# A nanobody interface on a Faecalicoccus DUF1307 protein

A lone glutamate lies among the otherwise uncharged strand residues at this site on a DUF1307 domain-containing protein from Faecalicoccus, with helices and loops completing the surface. The binder is a 113-residue nanobody. All structures and binding outcomes here are computed, and none is measured.

Target sequence: MNGGVMEVSSDFEYNKDKDIILSQKQHTLITVSDQNTYDQMVQTFQASQQANDYKDIKGVSYSFENNDENLSIDETIDINFNTISSDDYHVMVNGQTDVKGTSSPIISATKTKENLESMGFVCEMQ

Starting nanobody: DVQLVESGGGLVQPGGSLRLSCAASESFFKFKRMAWYRQGPGEQRELVAVILNDGTSSYADSVKGRFTISRDNAKNMVYLLMSNLRPEDTAVYYCNRNFFGPWGQGTQVTVSS

The two are predicted to dock like this:
């Protein structure tokens, strides 16, 4: 089934010895089955990309692609954890961090994997 | 603390209505796009509706004509008015921005006779 399905994946870079995350790239793929719905969502996502608030946030980049053949929209968010501030990251994760401030957050790779698995993600560390 | 908090779910009969609410902090609301998502039993999470800060909105096929997304920027609120509810609308409903996680607990909507 292809209508309205959302697939989310993230690739993390991390320091294994220190157990800290260095970067995250998240893809969110949305596939719809109706051409009219697809056209409306593409227009809305294009307007959102033009009004993208991430342009002024250090350590974050955002992009958006659509695929007319598959009727799909792929959003990509990249986070550099050596650059992003703890305040900005706190906002991005809906307040799910304890640390705030202008310094960059220190995020456990192991705990991140555990949290994602509790939410139903399949995780692989290398 | 910056958080998104969903509320307004419940048990309702087919054909009924519910209004879901999403409360956000002022800092969070600086992002211009907000959306509602849902995940039914044994299903993948799906996008329900999207709204921009100027009111521009779009809807998934399955809810067009029955659901209305809206926002009150002064109150930092996003709403989902659900009408003519069907059993297949049973799901946990989440609000979020730009599809970036982590996701909260959501609010349960159950439509059953």
């Amino acid at each position: 089934m292809n209508g309205g399905v959302m697939e989310v994946s993230s690739d993390f870079e991390y320091n294994k010895d220190k157990d800290i995350i260095l970067s995250q790239k998240q893809h969110t793929l949305i596939t719809v089955s109706d051409q009219n719905t697809y056209d409306q969502m593409v227009q809305t996502f294009q307007a959102s990309q033009q009004a993208n608030d991430y342009k002024d946030i250090k350590g974050v980049s955002y992009s958006f692609e659509n695929n007319d053949e598959n009727l799909s929209i792929d959003e990509t968010i990249d986070i550099n954890f050596n650059t992003i501030s703890s305040d900005d990251y706190h906002v991005m994760v809906n307040g799910q961090t304890d640390v705030k401030g202008t310094s960059s957050p220190i995020i456990s790779a192991t705990k991140t994997k555990e949290n994602l698995e509790s939410m139903g993600f399949v995780c692989e560390m290398q | 603390d910056v958080q998104l908090v969903e509320s307004g779910g419940g048990l309702v009969q087919p054909g009924g209505s519910l209004r879901l609410s999403c409360a956000a902090s002022e800092s969070f609301f600086k992002f211009k796009r907000m959306a509602w998502y849902r995940q039914g039993p044994g299903e993948q999470r799906e996008l329900v509706a999207v709204i921009l800060n100027d009111g521009t909105s779009s809807y998934a096929d399955s809810v067009k004509g029955r659901f209305t997304i809206s926002r009150d920027n002064a109150k930092n609120m996003v709403y989902l008015l659900m009408s003519n509810l069907r059993p297949e609308d049973t799901a946990v409903y989440y609000c979020n921005r730009n599809f970036f996680g982590p996701w909260g607990q959501g609010t349960q909507v159950t439509v059953s006779s």

Numbering is sequential along each chain, without an antibody scheme. Target residues are marked as such, and all others belong to the binder. Each variant is built on and compared with the reference, the best design up to that point.

## CDR3 and CDR2 along the sheet and helix

F100G removes a CDR3 ring that rests against target Q24, Q26, I77, I79 and M92. Its predicted affinity trails that of the reference by far. The model cannot place this variant reliably, probably because glycine leaves a largely hydrophobic pocket empty.

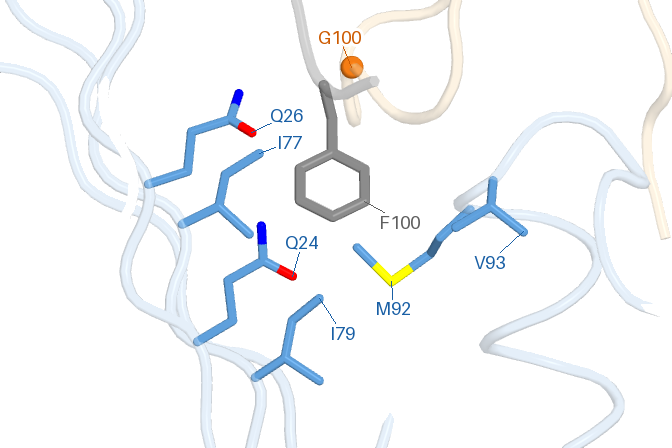
F100G, overlaid on the earlier pose, near target Q24, Q26, I77, I79 and M92 (old side chain gray, new orange, target residues blue). These views use one predicted model apiece and draw its polar contacts as dashes; only those that persist from model to model count as bonds in the text.

S57N+G101V changes a CDR2 serine that grazes target T44 and a CDR3 glycine that grazes target V93. Calculations indicate that the pair favors complex formation, and it becomes the reference. N57 remains peripheral, while V101 meets target L116, M119 and F121 and forms a backbone hydrogen bond to target Q26. Covering this nonpolar patch plausibly helps, although neither swap is tested alone.

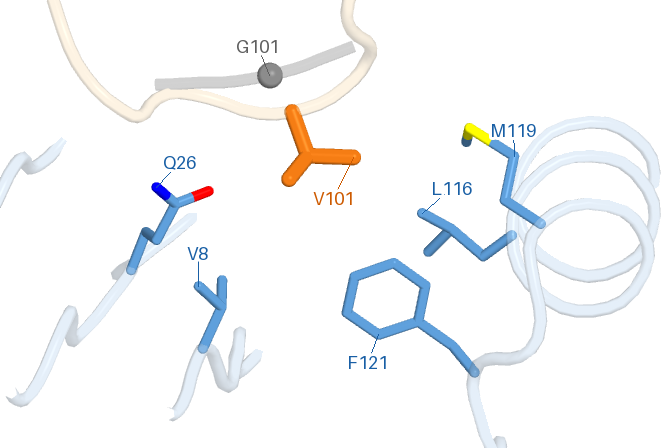
G101V with target Q26, L116, M119 and F121.

S58I replaces a CDR2 serine that lies against target Q40 and M41 and hydrogen-bonds to target T44. It is predicted to be a much worse binder. No dependable pose emerges, suggesting that a branched side chain crowds the helix.

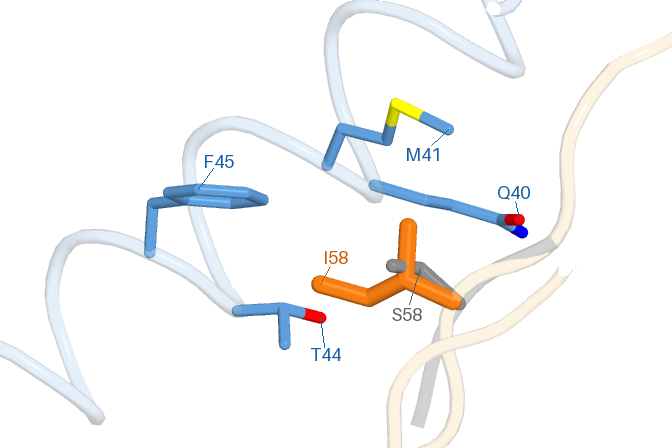
S58I, overlaid on the earlier pose, beside target Q40, M41 and T44.

N57Q+F99I alters a residue at the edge of target T44 and a CDR3 ring touching target M6, T28, I30, F45 and E75. The modelled interface binds far worse. Q57 finds no lasting partner. I99 has backbone hydrogen bonds to target Q26 and T28 and still touches target E75, but loses the ring's hydrophobic neighbors, a possible source of the pair's decline.

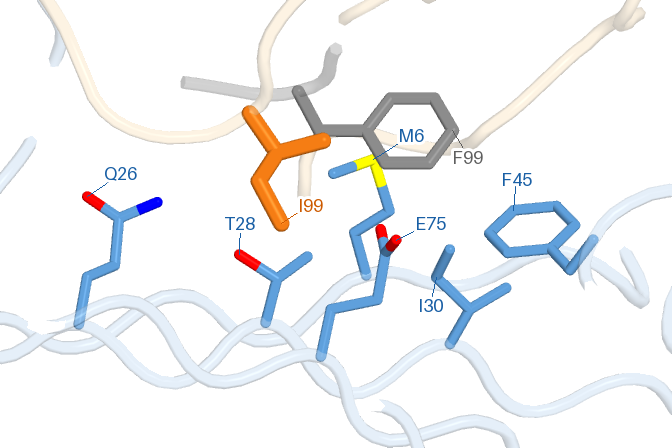
F99I with target M6, T28, I30, F45 and E75.

## CDR1 and the rim of the site

K32R replaces a CDR1 lysine that contacts target A51 and D53, with a backbone hydrogen bond to the latter. Its computed affinity falls below that of the reference. The pose shifts, R32 bonds to the backbone of target V91 and M92, and framework R45 loses its backbone pairing with target M6. The guanidinium may gain its new partners at the expense of the wider fit.

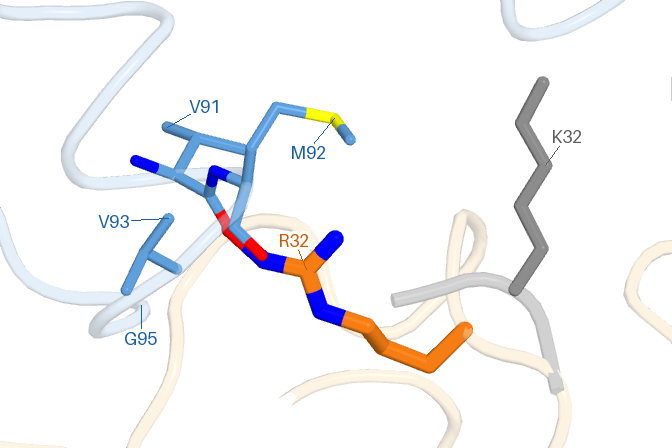
K32R near target V91 and M92, with the old binder overlaid on the new pose.

K30R changes a CDR1 lysine with no consistent target contact. The calculations favor this complex, which becomes the reference. R30 forms a salt bridge with target D88, probably because arginine reaches slightly farther and can engage a carboxylate with two nitrogens.

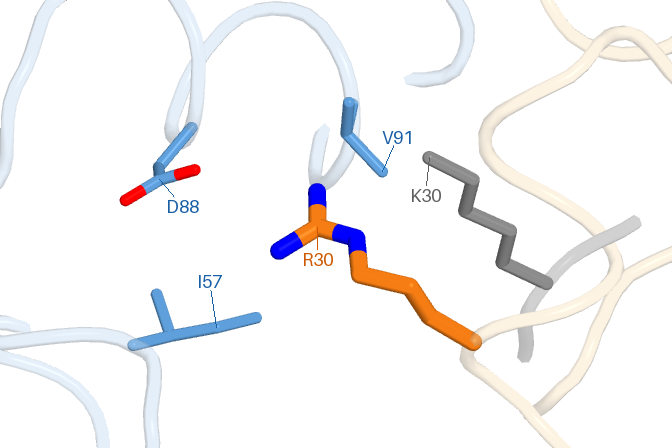
K30R with target I57, D88 and V91.

K32N+V101T changes the lysine whose backbone bonds to target D53 and the valine against target L116 and F121. The prediction is a much poorer binder. N32 keeps that bond and adds one to the backbone of target S48, but T101 only skims target M92, and D1 loses its salt bridge to target K100. A hydroxyl may suit the nonpolar patch poorly, though either swap could contribute.

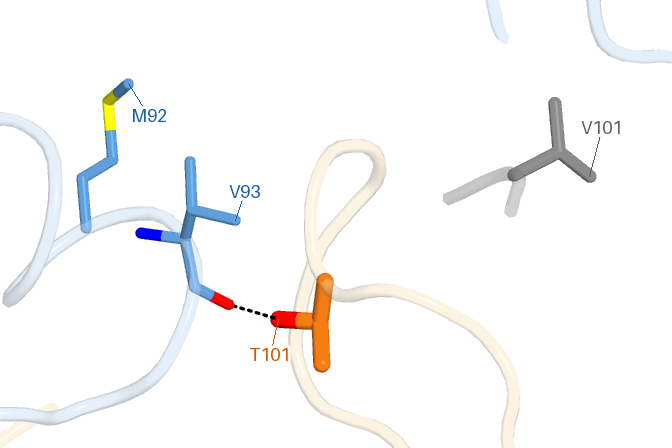
V101T near target M92 and V93, with the old binder overlaid on the new pose.

## The helical face and the central contacts

T56R replaces a CDR2 threonine in marginal contact with target T44. The modelled interface binds about as well as before, and the reference is unchanged. R56 merely brushes target A47, consistent with an exposed position that has room to spare.

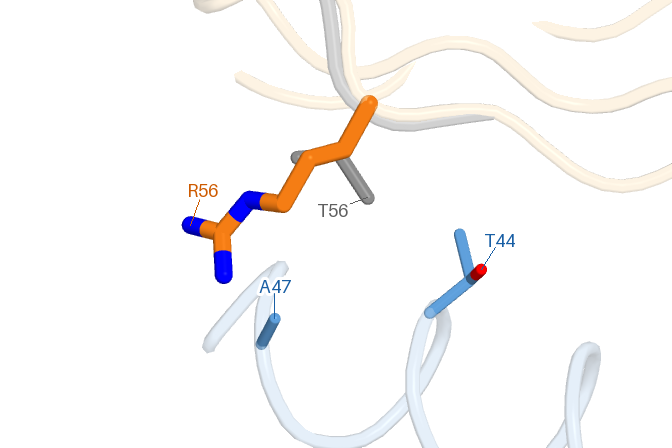
T56R beside target T44 and A47.

R33Q+R97Y removes two arginines. R33 in CDR1 touches target F45 and S48 and forms a salt bridge with target E75, the sheet's glutamate, while R97 in CDR3 hydrogen-bonds to target Q50, Y54 and V91. Predicted affinity is far below that of the reference. The nanobody adopts a different pose, with both new residues against target M6, so the lost polar contacts may have set its orientation.

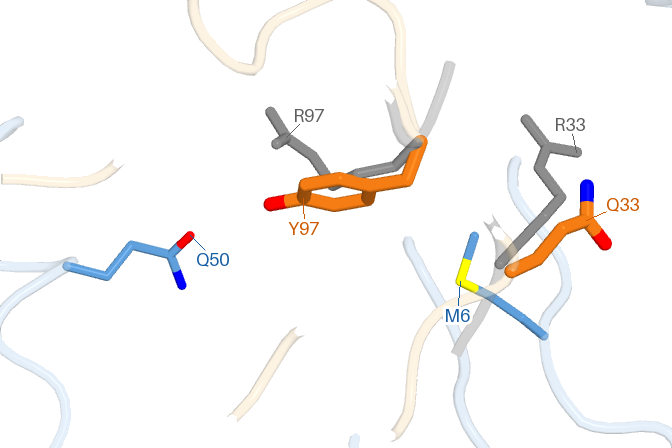
R33Q+R97Y near target M6 and Q50, with the old binder overlaid on the new pose.

R30Q+N98I changes the partner of target D88 and a CDR3 asparagine that hydrogen-bonds to target Y54 and touches target I77. Calculations indicate that this strongly disfavors the complex. Its placement is uncertain. Glutamine cannot form a salt bridge, nor isoleucine a side-chain hydrogen bond, and either loss could matter.

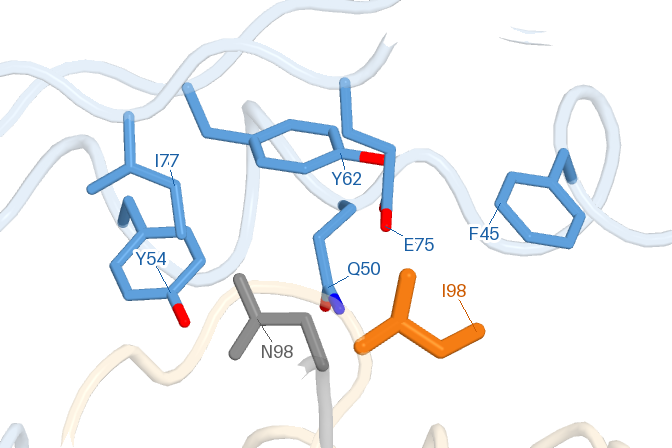
N98I, overlaid on the earlier pose, near target Y54, E75 and I77.

T56S+P102K alters the threonine near target T44 and a CDR3 proline against target V93 and M119. This is expected to be a far weaker binder. S56 has no stable contact, and K102 trades the proline's nonpolar contacts for backbone pairing with target V93. D1 also loses its salt bridge to target K100. Since position 56 tolerates arginine, the proline swap is the likelier, though unproven, cause.

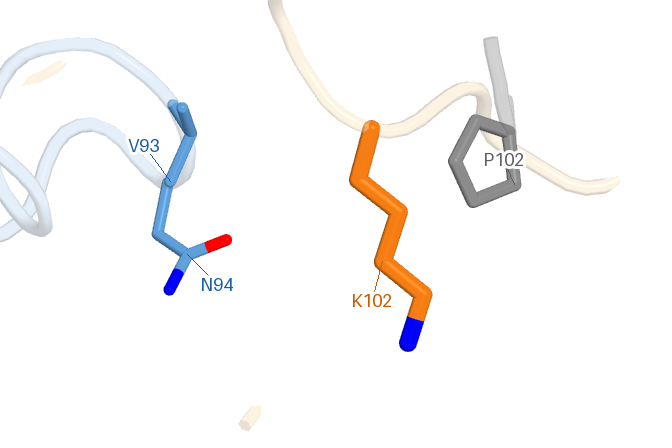
P102K near target V93 and N94, with the old binder overlaid on the new pose.

S58R replaces the serine against target Q40 and M41. The interface is predicted to bind much worse. As with isoleucine, the model finds no convincing arrangement, which points to limited space beside the helix.

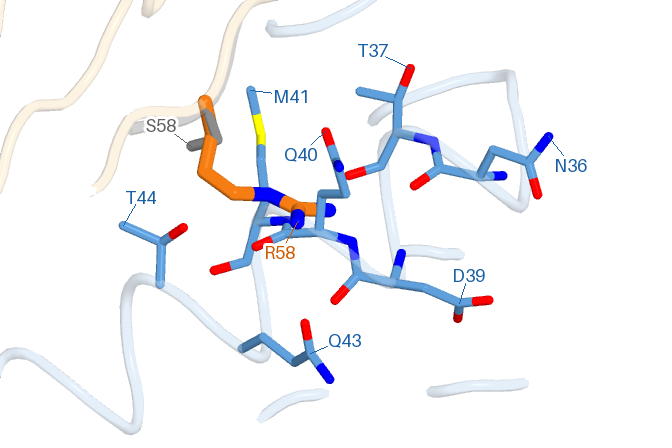
S58R, overlaid on the earlier pose, beside target T37, Q40, M41 and T44.

S27G+F31V changes a CDR1 serine that brushes target V91 and a ring resting on target D53, Y54 and I57. Computed affinity trails the reference by a wide margin. The pose is unresolved. Valine may be too short to cover this surface, or glycine may loosen the loop.

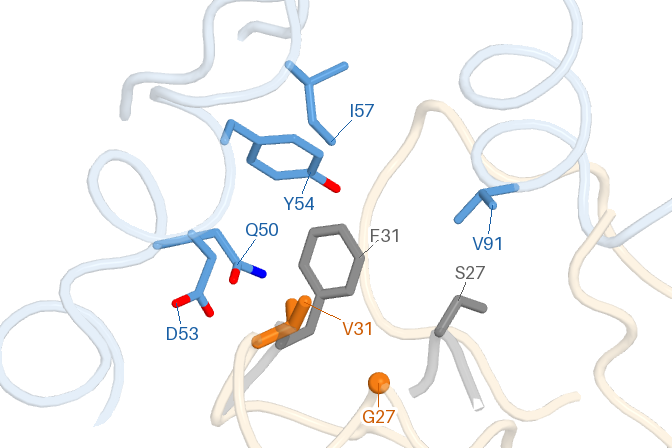
S27G+F31V, overlaid on the earlier pose, near target D53, Y54, I57 and V91.

R33H+S58I alters the partner of target E75 and the serine against target Q40 and M41. In the calculations, complex formation is heavily disfavored. No reliable pose results, but S58I alone already has that effect, so little can be inferred about histidine.

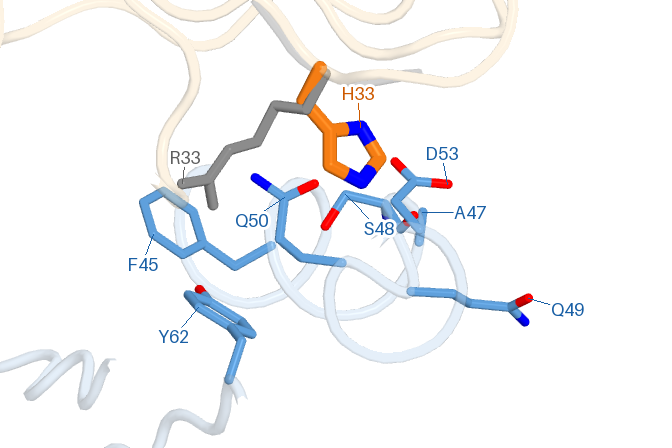
R33H, overlaid on the earlier pose, near target F45, S48 and Q50.

R33S+N57Q changes the same arginine, which also lies against target F45 and S48, and the asparagine skirting target T44. The model suggests a much worse binder and cannot settle on a pose. Serine lacks the charge and reach to pair with target E75, but N57Q also appears in an earlier unfavorable pair and cannot be excluded.

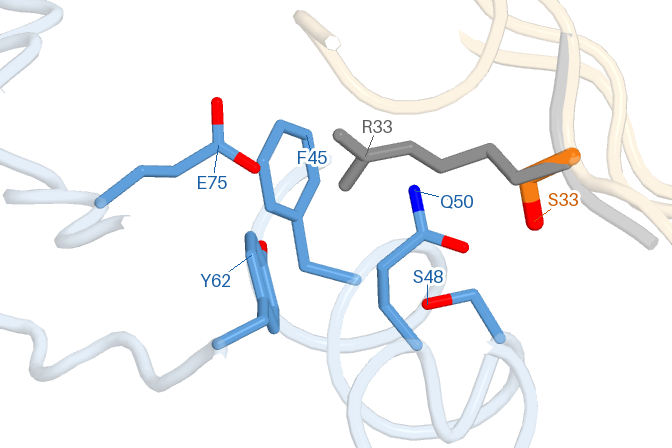
R33S, overlaid on the earlier pose, near target F45, S48 and E75.

Y59H+P102G changes a CDR2 tyrosine lightly touching target T37 and M41 and the proline against target V93 and M119. Predicted binding is far worse, with no trustworthy pose. As with lysine at 102, losing proline's rigidity and nonpolar ring may unsettle CDR3, although Y59H is not tested separately.

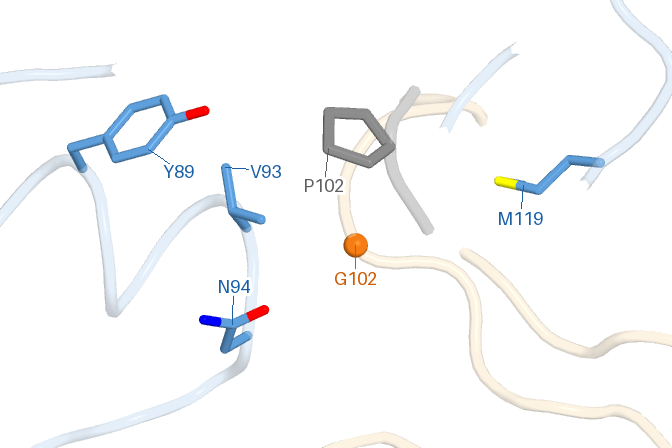
P102G near target V93, N94 and M119.

## CDR3 between the sheet and target M92

T56R+F100L changes the threonine near target T44 and the ring among target Q24, Q26, I77, I79, M92 and V93. Its predicted affinity far exceeds that of the reference, and both swaps are carried forward. R56 brushes target A47, L100 keeps the ring's neighbors, and N98 gains a hydrogen bond to the backbone of target M92. T56R alone is neutral, so leucine probably supplies the gain. The near-identical pocket contacts do not explain why, though a smaller, more flexible side chain may fit with less strain.

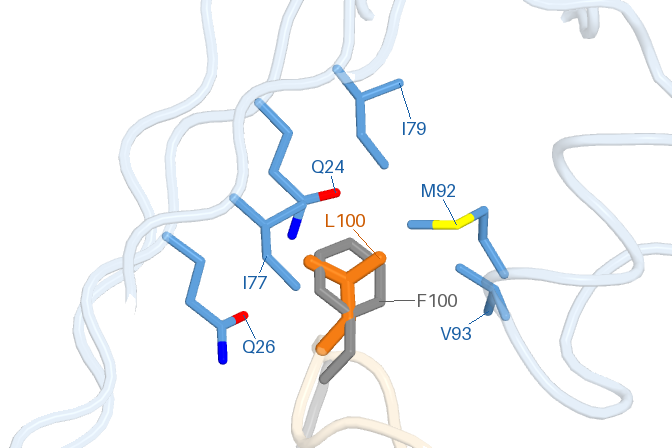
F100L among target Q24, Q26, I77, I79, M92 and V93.

L52I+N98K changes a CDR2 leucine against target T44, A47 and S48 and the asparagine bonded to the backbone of target M92. Calculations strongly disfavor this complex. I52 loses target T44, while K98 lies against target Y54 and M92 without the hydrogen bond. Poorer helix coverage and a charge in nonpolar surroundings are both plausible costs.

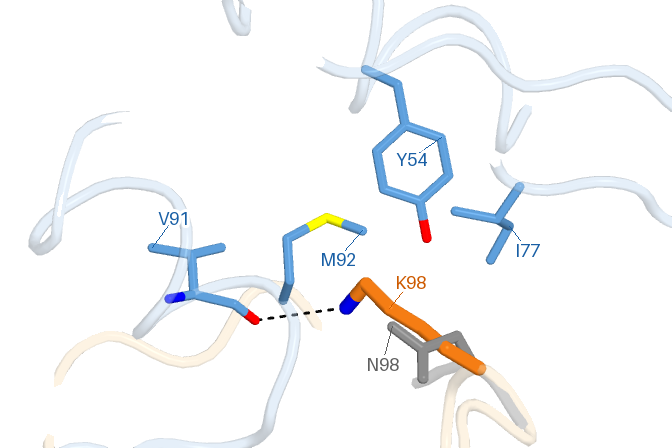
N98K near target Y54, I77, V91 and M92.

R30K+L100F reverts the partner of target D88 and the leucine in the pocket around target I77, I79 and M92. It is predicted to bind far more weakly. K30 loses the salt bridge and only grazes target D53, while F100 touches the same residues as leucine. The result agrees with the earlier preferences at both positions without separating them.

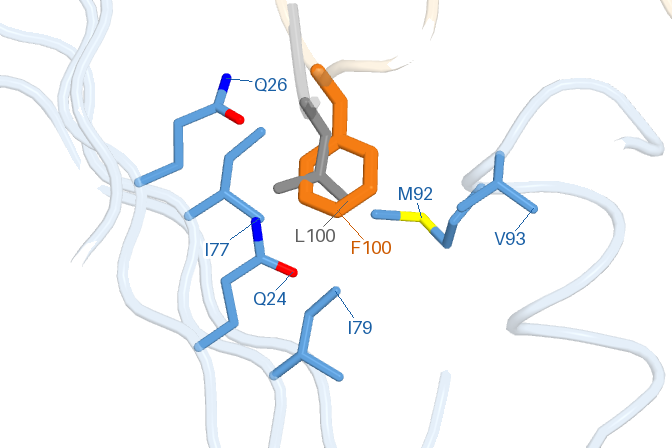
L100F among target Q24, Q26, I77, I79, M92 and V93.

## The whole interface

The best design carries K30R+T56R+S57N+F100L+G101V. It has a confidently modelled interface and is predicted to bind far better than the starting nanobody.

Final nanobody: DVQLVESGGGLVQPGGSLRLSCAASESFFRFKRMAWYRQGPGEQRELVAVILNDGRNSYADSVKGRFTISRDNAKNMVYLLMSNLRPEDTAVYYCNRNFLVPWGQGTQVTVSS

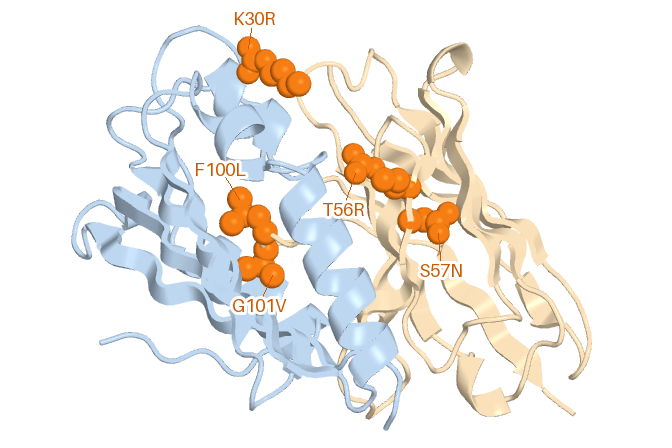
The final complex, with the target pale blue, the binder pale orange and side chains that differ from the start as orange spheres.

The predictions favor a hydrophobic CDR3 along the target's sheet, with an aromatic ring at 99 against target M6, I30 and F45, leucine at 100 against target I77, I79 and M92, valine at 101 against target L116 and F121, and proline at 102. Around this core, they favor arginines at 30 and 33 for target D88 and E75, lysine over arginine at 32, and a small serine at 58. F31, L52, R97 and N98 also appear worth keeping, although their support, like that for R33, F99, V101 and P102, comes only from paired swaps. Position 56 accepts threonine or arginine.

The predictions argue against emptying the pocket at 100 or crowding the helix at 58 and, less directly, against adding polarity at 101 or removing the charge that meets target E75.